The target, a DUF4180 domain-containing protein from Actinomycetes: MHSRVLTLPVDGPVIAREADAIDVLGDAFAQEAELVAIPVERLDPEFFRLRSGLAGAVTQKFAQYGVQLAVVGDVSRWTAEPGPVADWVRESNQGRGLRFVADVAELDG

The starting binder, a nanobody (VHH): QVQLVESGGGLVQAGGSLRLSCAASGFTFINAMDWWYRQAPGKEREWVAAIYWDGSDTWYADSVKGRFTISRDNAKNTVYLQMNSLKPEDTAVYYCNVRLIEGWGTKENYWGQGTQVTVSA

The predicted pose of the binder on its target:
């Protein structure tokens, strides 16, 4: 059985706070999606500043409501140098629930 | 043994109201999401509303926003769907669904039997 994936369009409101994640989760529920793919262009750059708390707030809501999350696109501007963001992306990809992929096709295999 | 029992369905004229209940027995769900779905004859099941067990977040399908309200009484282990300004297109069997969330997915998934709602013109 294939997981149903909701892929957000590149054009749309920027996800800049927890309430924006709640709205996206509503779209996932309407489509019975088990995973949401969010283009990196839809994320406020604060998502990648770990001290902002935005990444934590968003990912906690997805985990809390049982929906997996994938960030789609080129994140190298934040991961090119060693540091907490590069570590976080690498560790997320080794775990489950949150993934960083270059292309949505990587979610199918 | 976990059971979900829907009630409150029936026949109502357009513009009227009904309140559906989903009583859960045999357990107390913490970290669960409660859902309402509906299915009209010849159509696919569609999501209607959802609520987290503590009431902190609620969601509604666009077709019911402003008319339906989901709520929960944890003391009675019961979820409600207040349906106002009913339209003939709201006619469907309404199903209660409870999902226990663990990690990034559903651990346990329970369905009720459904309750018929018929809205006459």
């Amino acid at each position: 059985m294939h997981s149903r994936v909701l892929t957000l369009p590149v054009d749309g409101p920027v996800i800049a706070r927890e309430a924006d994640a709640i709205d996206v989760l509503g779209d996932a529920f309407a489509q019975e999606a088990e995973l949401v793919a969010i283009p990196v262009e839809r994320l406020d750059p604060e998502f990648f500043r770990l001290r902002s708390g935005l990444a934590g707030a968003v990912t906690q809501k997805f985990a809390q409501y049982g929906v997996q999350l994938a960030v789609v696109g080129d994140v190298s501007r934040w991961t090119a140098e060693p540091g907490p963001v590069a570590d976080w992306v690498r560790e997320s990809n080794q775990g489950r629930g949150l993934r960083f992929v270059a292309d949505v096709a990587e979610l199918d295999g | 043994q976990v059971q979900l029992v829907e009630s409150g369905g029936g026949l109502v004229q357009a513009g009227g109201s009904l309140r559906l209940s989903c009583a859960a027995s045999g357990f107390t769900f913490i970290n669960a999401m409660d859902w309402w779905y509906r299915q009209a004859p010849g159509k696919e099941r569609e999501w209607v509303a959802a609520i987290y067990w503590d009431g902190s977040d609620t969601w509604y399908a666009d077709s019911v926003k402003g008319r339906f309200t989901i709520s929960r009484d944890n003391a009675k282990n019961t979820v409600y769907l207040q349906m106002n300004s009913l339209k003939p297109e709201d006619t469907a069997v309404y199903y209660c669904n409870v999902r226990l969330i663990e990690g990034w997915g559903t651990k346990e998934n329970y369905w009720g039997q459904g309750t018929q709602v018929t809205v006459s013109a």

The site was largely helical, with the target's Phe29 and Tyr65 at its centre. The binder's Met33, Trp35, Trp47 and Trp59 gathered around Phe29, while Met33, Tyr52, Asp57, Trp59 and Ile101 met Tyr65. Trp104 of CDR3 lay against target Thr59, Phe62, Ala63, Gln68, Gly97 and Leu98. Salt bridges joined binder Arg45 to target Glu32 and binder Asp57 to target Lys61.

Numbering is sequential along each chain and follows no antibody scheme. Every structure and every verdict on binding came from computation, and none from measurement. Each variant was built on the running best, initially the starting binder.

W104P made a far poorer predicted binder. The indole had spanned the target's surface from Phe62 to Leu98, and with proline the model found no reliable binding pose. Proline removes both the aromatic face and the backbone NH, and it constrains the loop, any of which could have contributed.

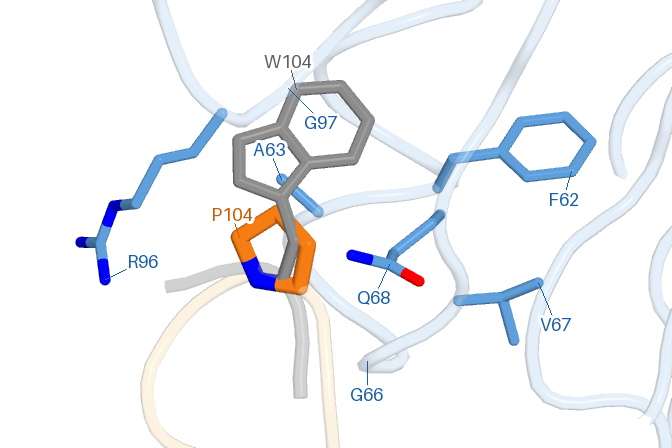
W104P near target Phe62, Ala63, Gln68 and Gly97, with the old side chain gray, the new one orange and target residues blue. These views use one predicted model apiece and draw its polar contacts as dashes; the text goes by what most predictions agree on, which may be fewer bonds.

D57W, in CDR2, ranked far worse. Aspartate had paired with target Lys61 and hydrogen-bonded to Tyr65; tryptophan made neither bond and lay against Ile22, Phe29 and Tyr65. The binder's Trp59 also lost its hydrogen bond to the Ile22 backbone, suggesting that the new ring disturbed its neighbour.

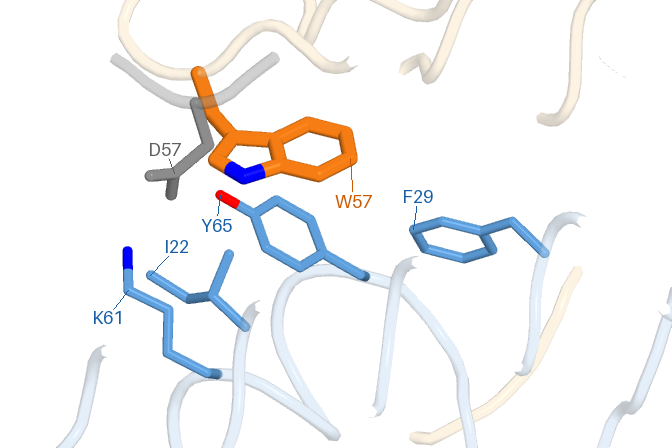
D57W beside target Ile22, Phe29, Lys61 and Tyr65.

D57R/G103E brought a large predicted loss, and the complex could not be modelled with confidence. Arginine put a positive charge where aspartate had faced target Lys61, a plausible source of repulsion. The binder's Gly103 had made no steady contact, but replacing it may have altered CDR3, so the effects could not be separated.

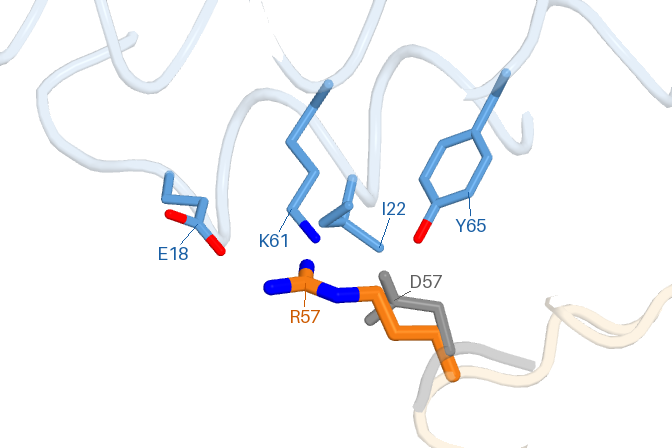
D57R, with the variant laid onto the earlier pose, near target Glu18, Ile22, Lys61 and Tyr65.

With I101Y, the nanobody was much less likely to bind, by the model. Isoleucine in CDR3 had rested on target Tyr65 and Gly66, where a helix gives way to a loop. No dependable pose emerged for tyrosine, whose longer, rigid side chain may not have fitted so near the target backbone.

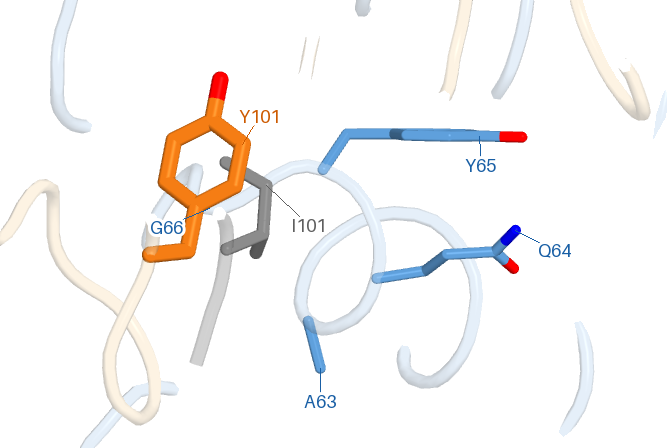
I101Y beside target Gln64, Tyr65 and Gly66.

D57M left the ranking about unchanged and was not kept. Methionine exchanged the bonds to target Lys61 and Tyr65 for nonpolar contact with Ile22 and Tyr65. The salt bridge therefore appeared replaceable, here by a flexible hydrophobic chain.

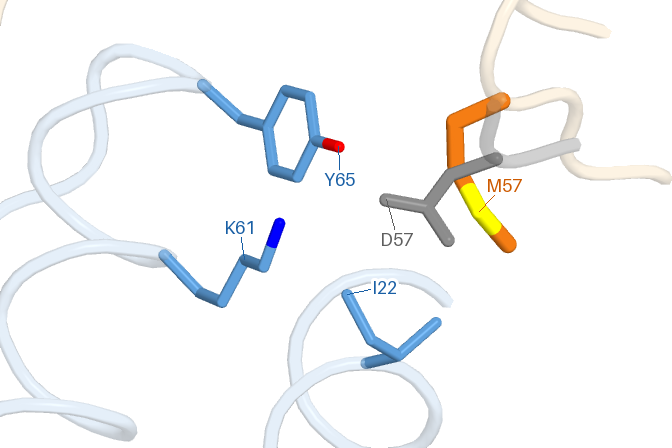
D57M among target Ile22, Lys61 and Tyr65.

M33Y, in CDR1, gave a far poorer predicted binder. Like methionine, tyrosine touched target Phe29 and Tyr65, and it added a hydrogen bond to the Tyr65 backbone. Elsewhere, binder Tyr37 reached target Glu32 and binder Trp104 left Leu98. These contacts did not explain the loss, though a pliable methionine may settle between aromatic rings more easily.

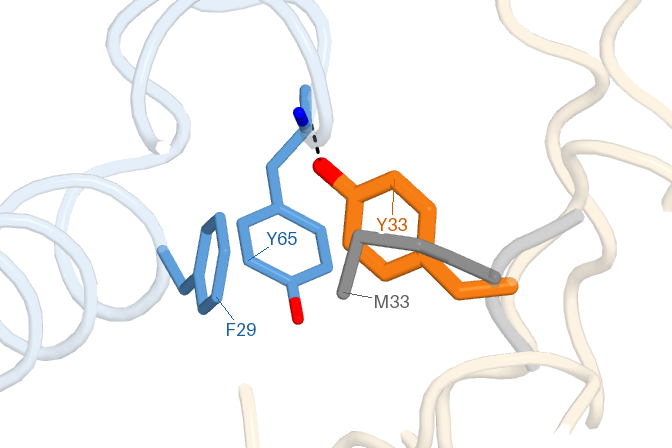
M33Y beside target Phe29 and Tyr65.

W104F ranked about level with the running best, which retained tryptophan. Phenylalanine covered most of the same target patch, giving up Leu98 but gaining contact and a backbone-to-backbone hydrogen bond with Val67. A smaller aromatic ring seemed sufficient here.

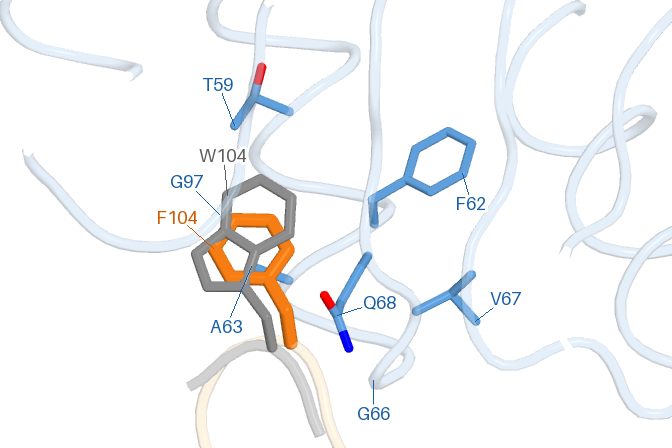
W104F against target Thr59, Phe62, Ala63, Val67 and Gln68.

M33W/W59I was a predicted loss. Binder residue 33 left target Phe29 for Gln64, hydrogen-bonding to its backbone while still touching Tyr65. Isoleucine at 59 kept target Ile22 and Tyr65 but lost Gly26, Phe29 and the indole's hydrogen bond. Binder Trp47 also parted from Phe29, and Tyr52 and Asp57 no longer packed against Tyr65. Thinner coverage of the central rings was a likely cause, though neither substitution was tested alone.

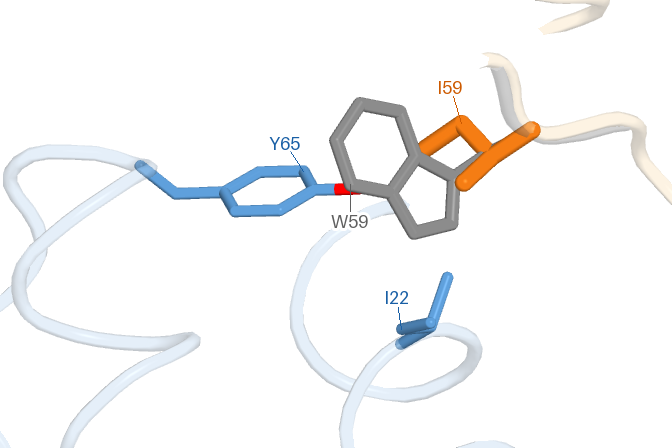
W59I near target Ile22 and Tyr65, with the old binder laid onto the new pose.

Y52H/D57S ranked far worse. Histidine retained tyrosine's contact with target Tyr65 but not with Gln64, while serine kept a hydrogen bond to Tyr65 without the bridge to Lys61. Shrinking both CDR2 side chains may have left this helix poorly covered, but the share of each was unknown.

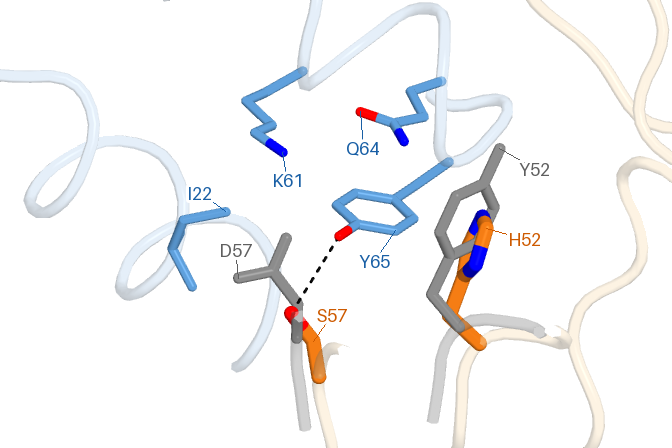
Y52H/D57S beside target Lys61, Gln64 and Tyr65.

W104I made binding much less likely, by the model, and left no trustworthy pose in place of the indole's broad contact. Since phenylalanine had been tolerated and proline had not, the patch around target Phe62 and Gly97 appeared to need a flat aromatic face, which hydrophobicity alone could not replace.

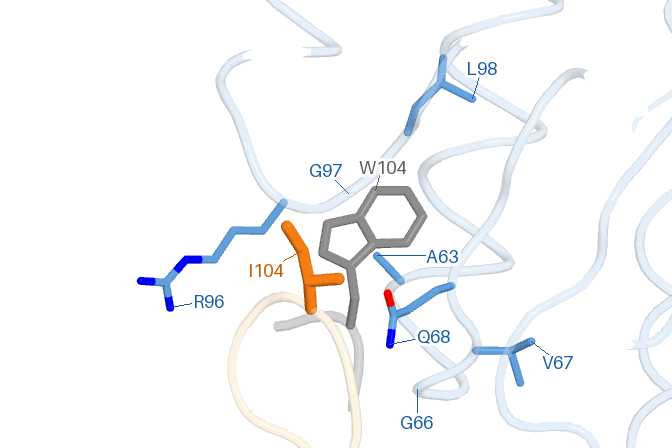
W104I near target Ala63, Gln68, Gly97 and Leu98.

D57L produced a large predicted loss. Leucine traded aspartate's polar bonds for contact with target Ile22 and Tyr65, just as methionine had done without penalty. The contacts did not distinguish the two, although leucine's branched end may have been harder to accommodate than an unbranched chain.

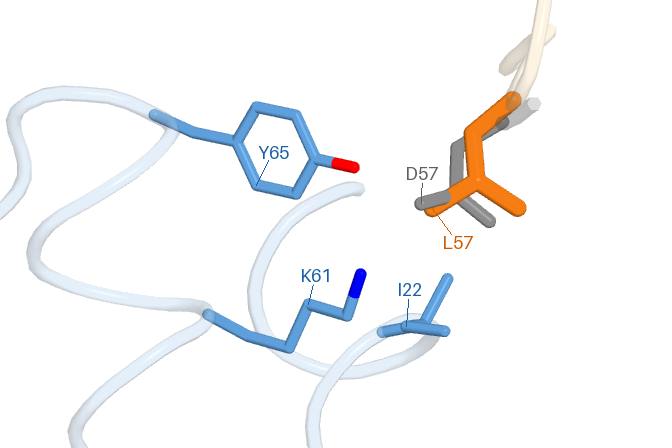
D57L among target Ile22, Lys61 and Tyr65.

D57N made a better predicted binder and became the running best. Asparagine gave up the salt bridge to target Lys61 but preserved the hydrogen bond to Tyr65. It has nearly the shape of aspartate, and a neutral amide costs less to withdraw from water than a carboxylate, which may have suited this partly nonpolar spot.

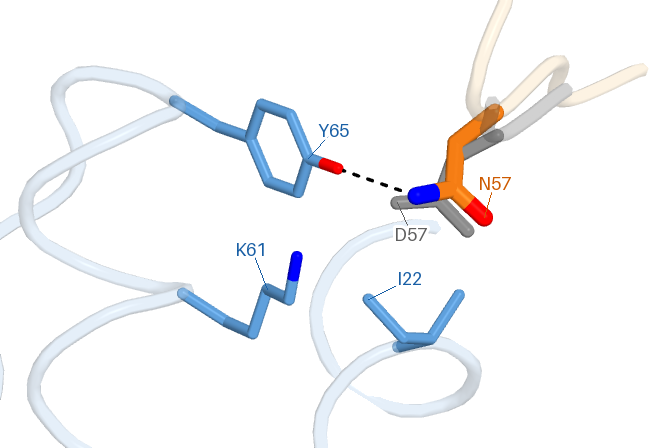
D57N among target Ile22, Lys61 and Tyr65.

G105E/E108D ranked better, and both CDR3 substitutions were carried forward with Asn57. Glycine had only grazed target Gly66, whereas glutamate formed a salt bridge with Arg96. Binder Trp104 gained a backbone hydrogen bond with target Val67, and binder Ile101 shifted from Gly66 to Gln64. Position 108 made no steady contact before or after, but an effect on the loop remained possible, so the gain belonged to the pair.

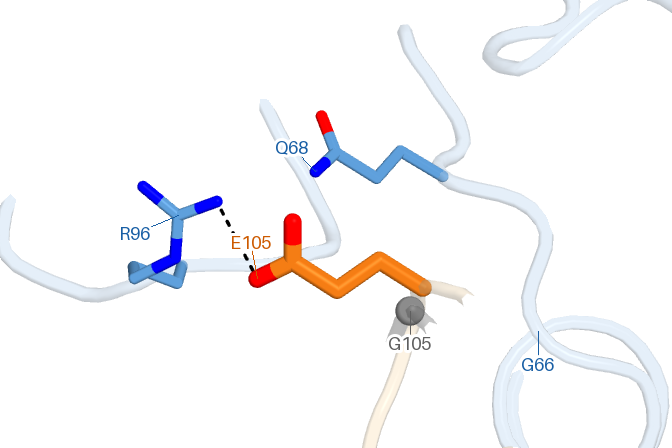
G105E near target Gly66, Gln68 and Arg96.

W35F/Y52D gave neither a predicted gain nor a loss and was set aside. Phenylalanine took over tryptophan's contact with target Phe29. Aspartate lost tyrosine's contact with Gln64 but touched and hydrogen-bonded to Tyr65, against which binder Asn57 no longer packed.

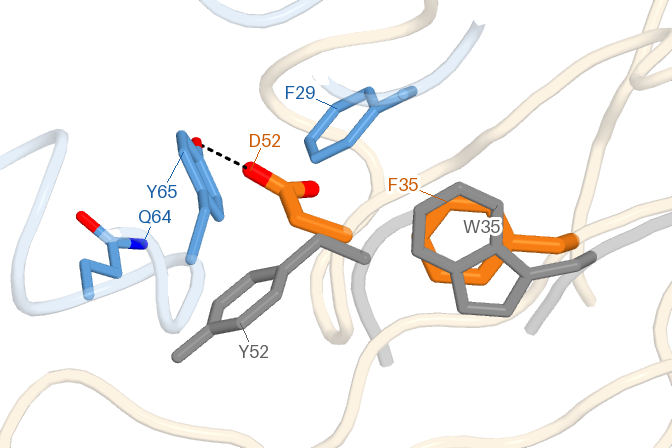
W35F/Y52D beside target Phe29, Gln64 and Tyr65.

Y52D alone ranked worse than the running best. Aspartate again bonded to target Tyr65 and left Gln64. Although binder Trp53 now reached both residues, Asn57 lost packing against Tyr65, Ile101 left Gln64, and Trp104 lost its backbone bond to Val67. The comparison implied that Phe35 had offset a cost of Asp52 in the preceding variant.

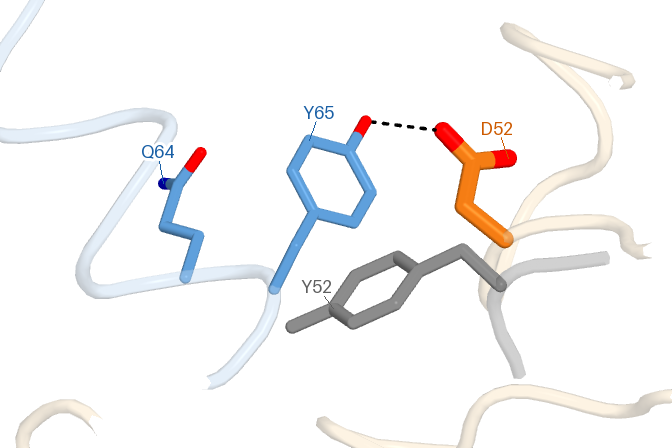
Y52D beside target Gln64 and Tyr65.

W35F/T106V was about as likely to bind as the running best, by the model, and was not adopted. The smaller ring at 35 still met target Phe29, which binder Ala50 now touched too, while Asn57 lost packing against target Tyr65. Valine at 106, like threonine, merely brushed target Gly66.

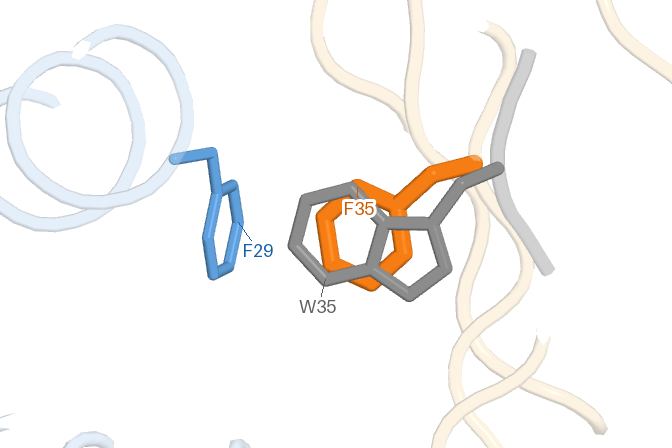
W35F beside target Phe29.

T106V by itself was a poorer predicted binder. Its marginal contact with target Gly66 persisted, and binder Ile101 regained that residue, so the contacts offered no explanation. Threonine's hydroxyl may have served the loop or faced water. Once more, a substitution had fared better with Phe35 than without it.

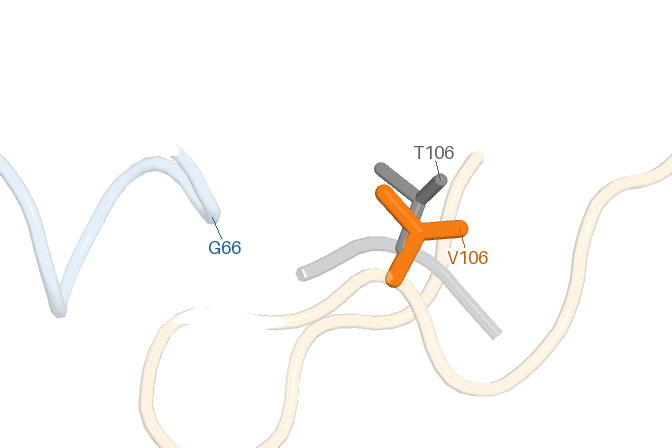
T106V near target Gly66.

A32Y yielded a predicted gain and joined the running best. Neither alanine nor tyrosine at this CDR1 position made steady contact with the target. The ring might have supported neighbouring binder loops, but no change in contacts accounted for the result.

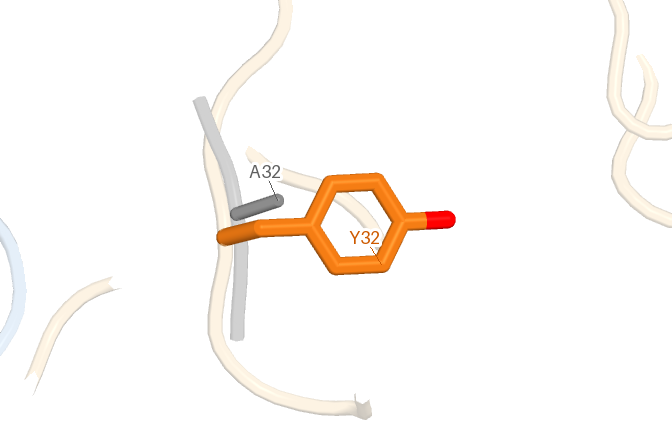
A32Y, with no target residue close enough to be drawn.

Y52K/E105S ranked far worse, and the binder could not be placed with confidence. Lysine removed the ring that had lain on target Gln64 and Tyr65 and brought a positive charge toward Lys61. Binder Glu105 by then only skimmed target Gly66 and Gln68, without its earlier bridge to Arg96. That made position 52 the likelier cause, although the pair did not isolate it.

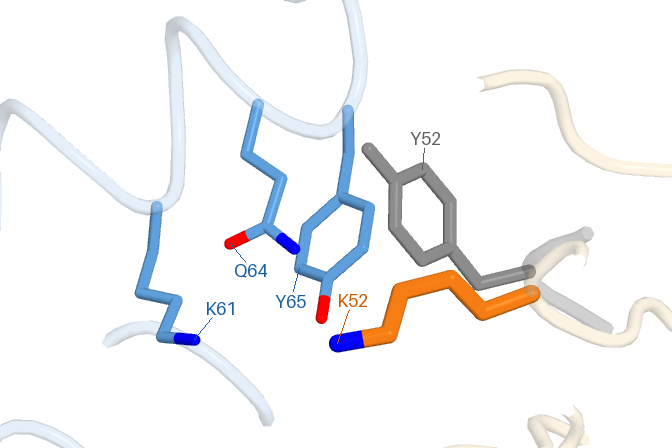
Y52K, with the variant laid onto the earlier pose, near target Lys61, Gln64 and Tyr65.

The best design overall carried A32Y/D57N/G105E/E108D, ranked far better than the start and had a confidently predicted interface: QVQLVESGGGLVQAGGSLRLSCAASGFTFINYMDWWYRQAPGKEREWVAAIYWDGSNTWYADSVKGRFTISRDNAKNTVYLQMNSLKPEDTAVYYCNVRLIEGWETKDNYWGQGTQVTVSA

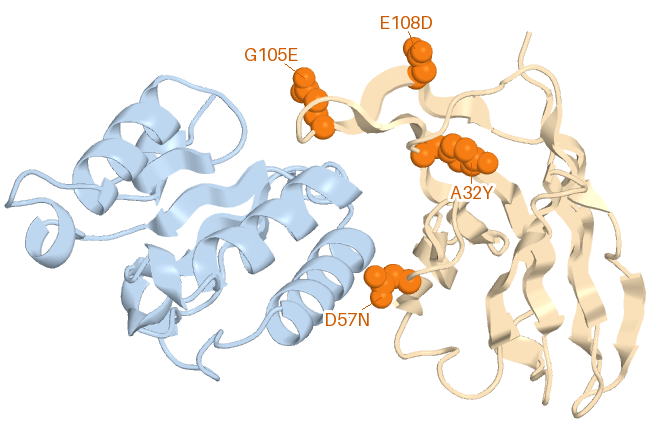
The final complex, with the target pale blue, the binder pale orange and the side chains of A32Y/D57N/G105E/E108D as orange spheres.

The predictions favored a binder that enclosed target Phe29 and Tyr65 with nonpolar side chains of the appropriate shape: flexible Met33, compact Ile101, and aromatic rings at 35, 47, 52 and 59, with Trp59 also bonding to the target's Ile22 backbone. Phenylalanine at 35 appeared helpful in pairs but was never tried alone. Position 104 needed an aromatic face, tryptophan or phenylalanine, for the patch around target Phe62. At 57, asparagine bonded to Tyr65 ranked best, ahead of aspartate and methionine. Framework Tyr37 and Arg45, never varied, met target Glu32. Tyr32, Thr106 and the Glu105/Asp108 pair were also preferred, despite little lasting contact with the target.

The model disfavored tyrosine at 33 or 101, proline or isoleucine at 104, and tryptophan or leucine at 57. Pairs that placed a positive charge at 52 or 57, near target Lys61, also fared poorly, as did shrinking both positions together. An added hydrogen bond at 33 or 52 did not by itself make a better predicted binder, and the fit around the target's central rings appeared to matter more.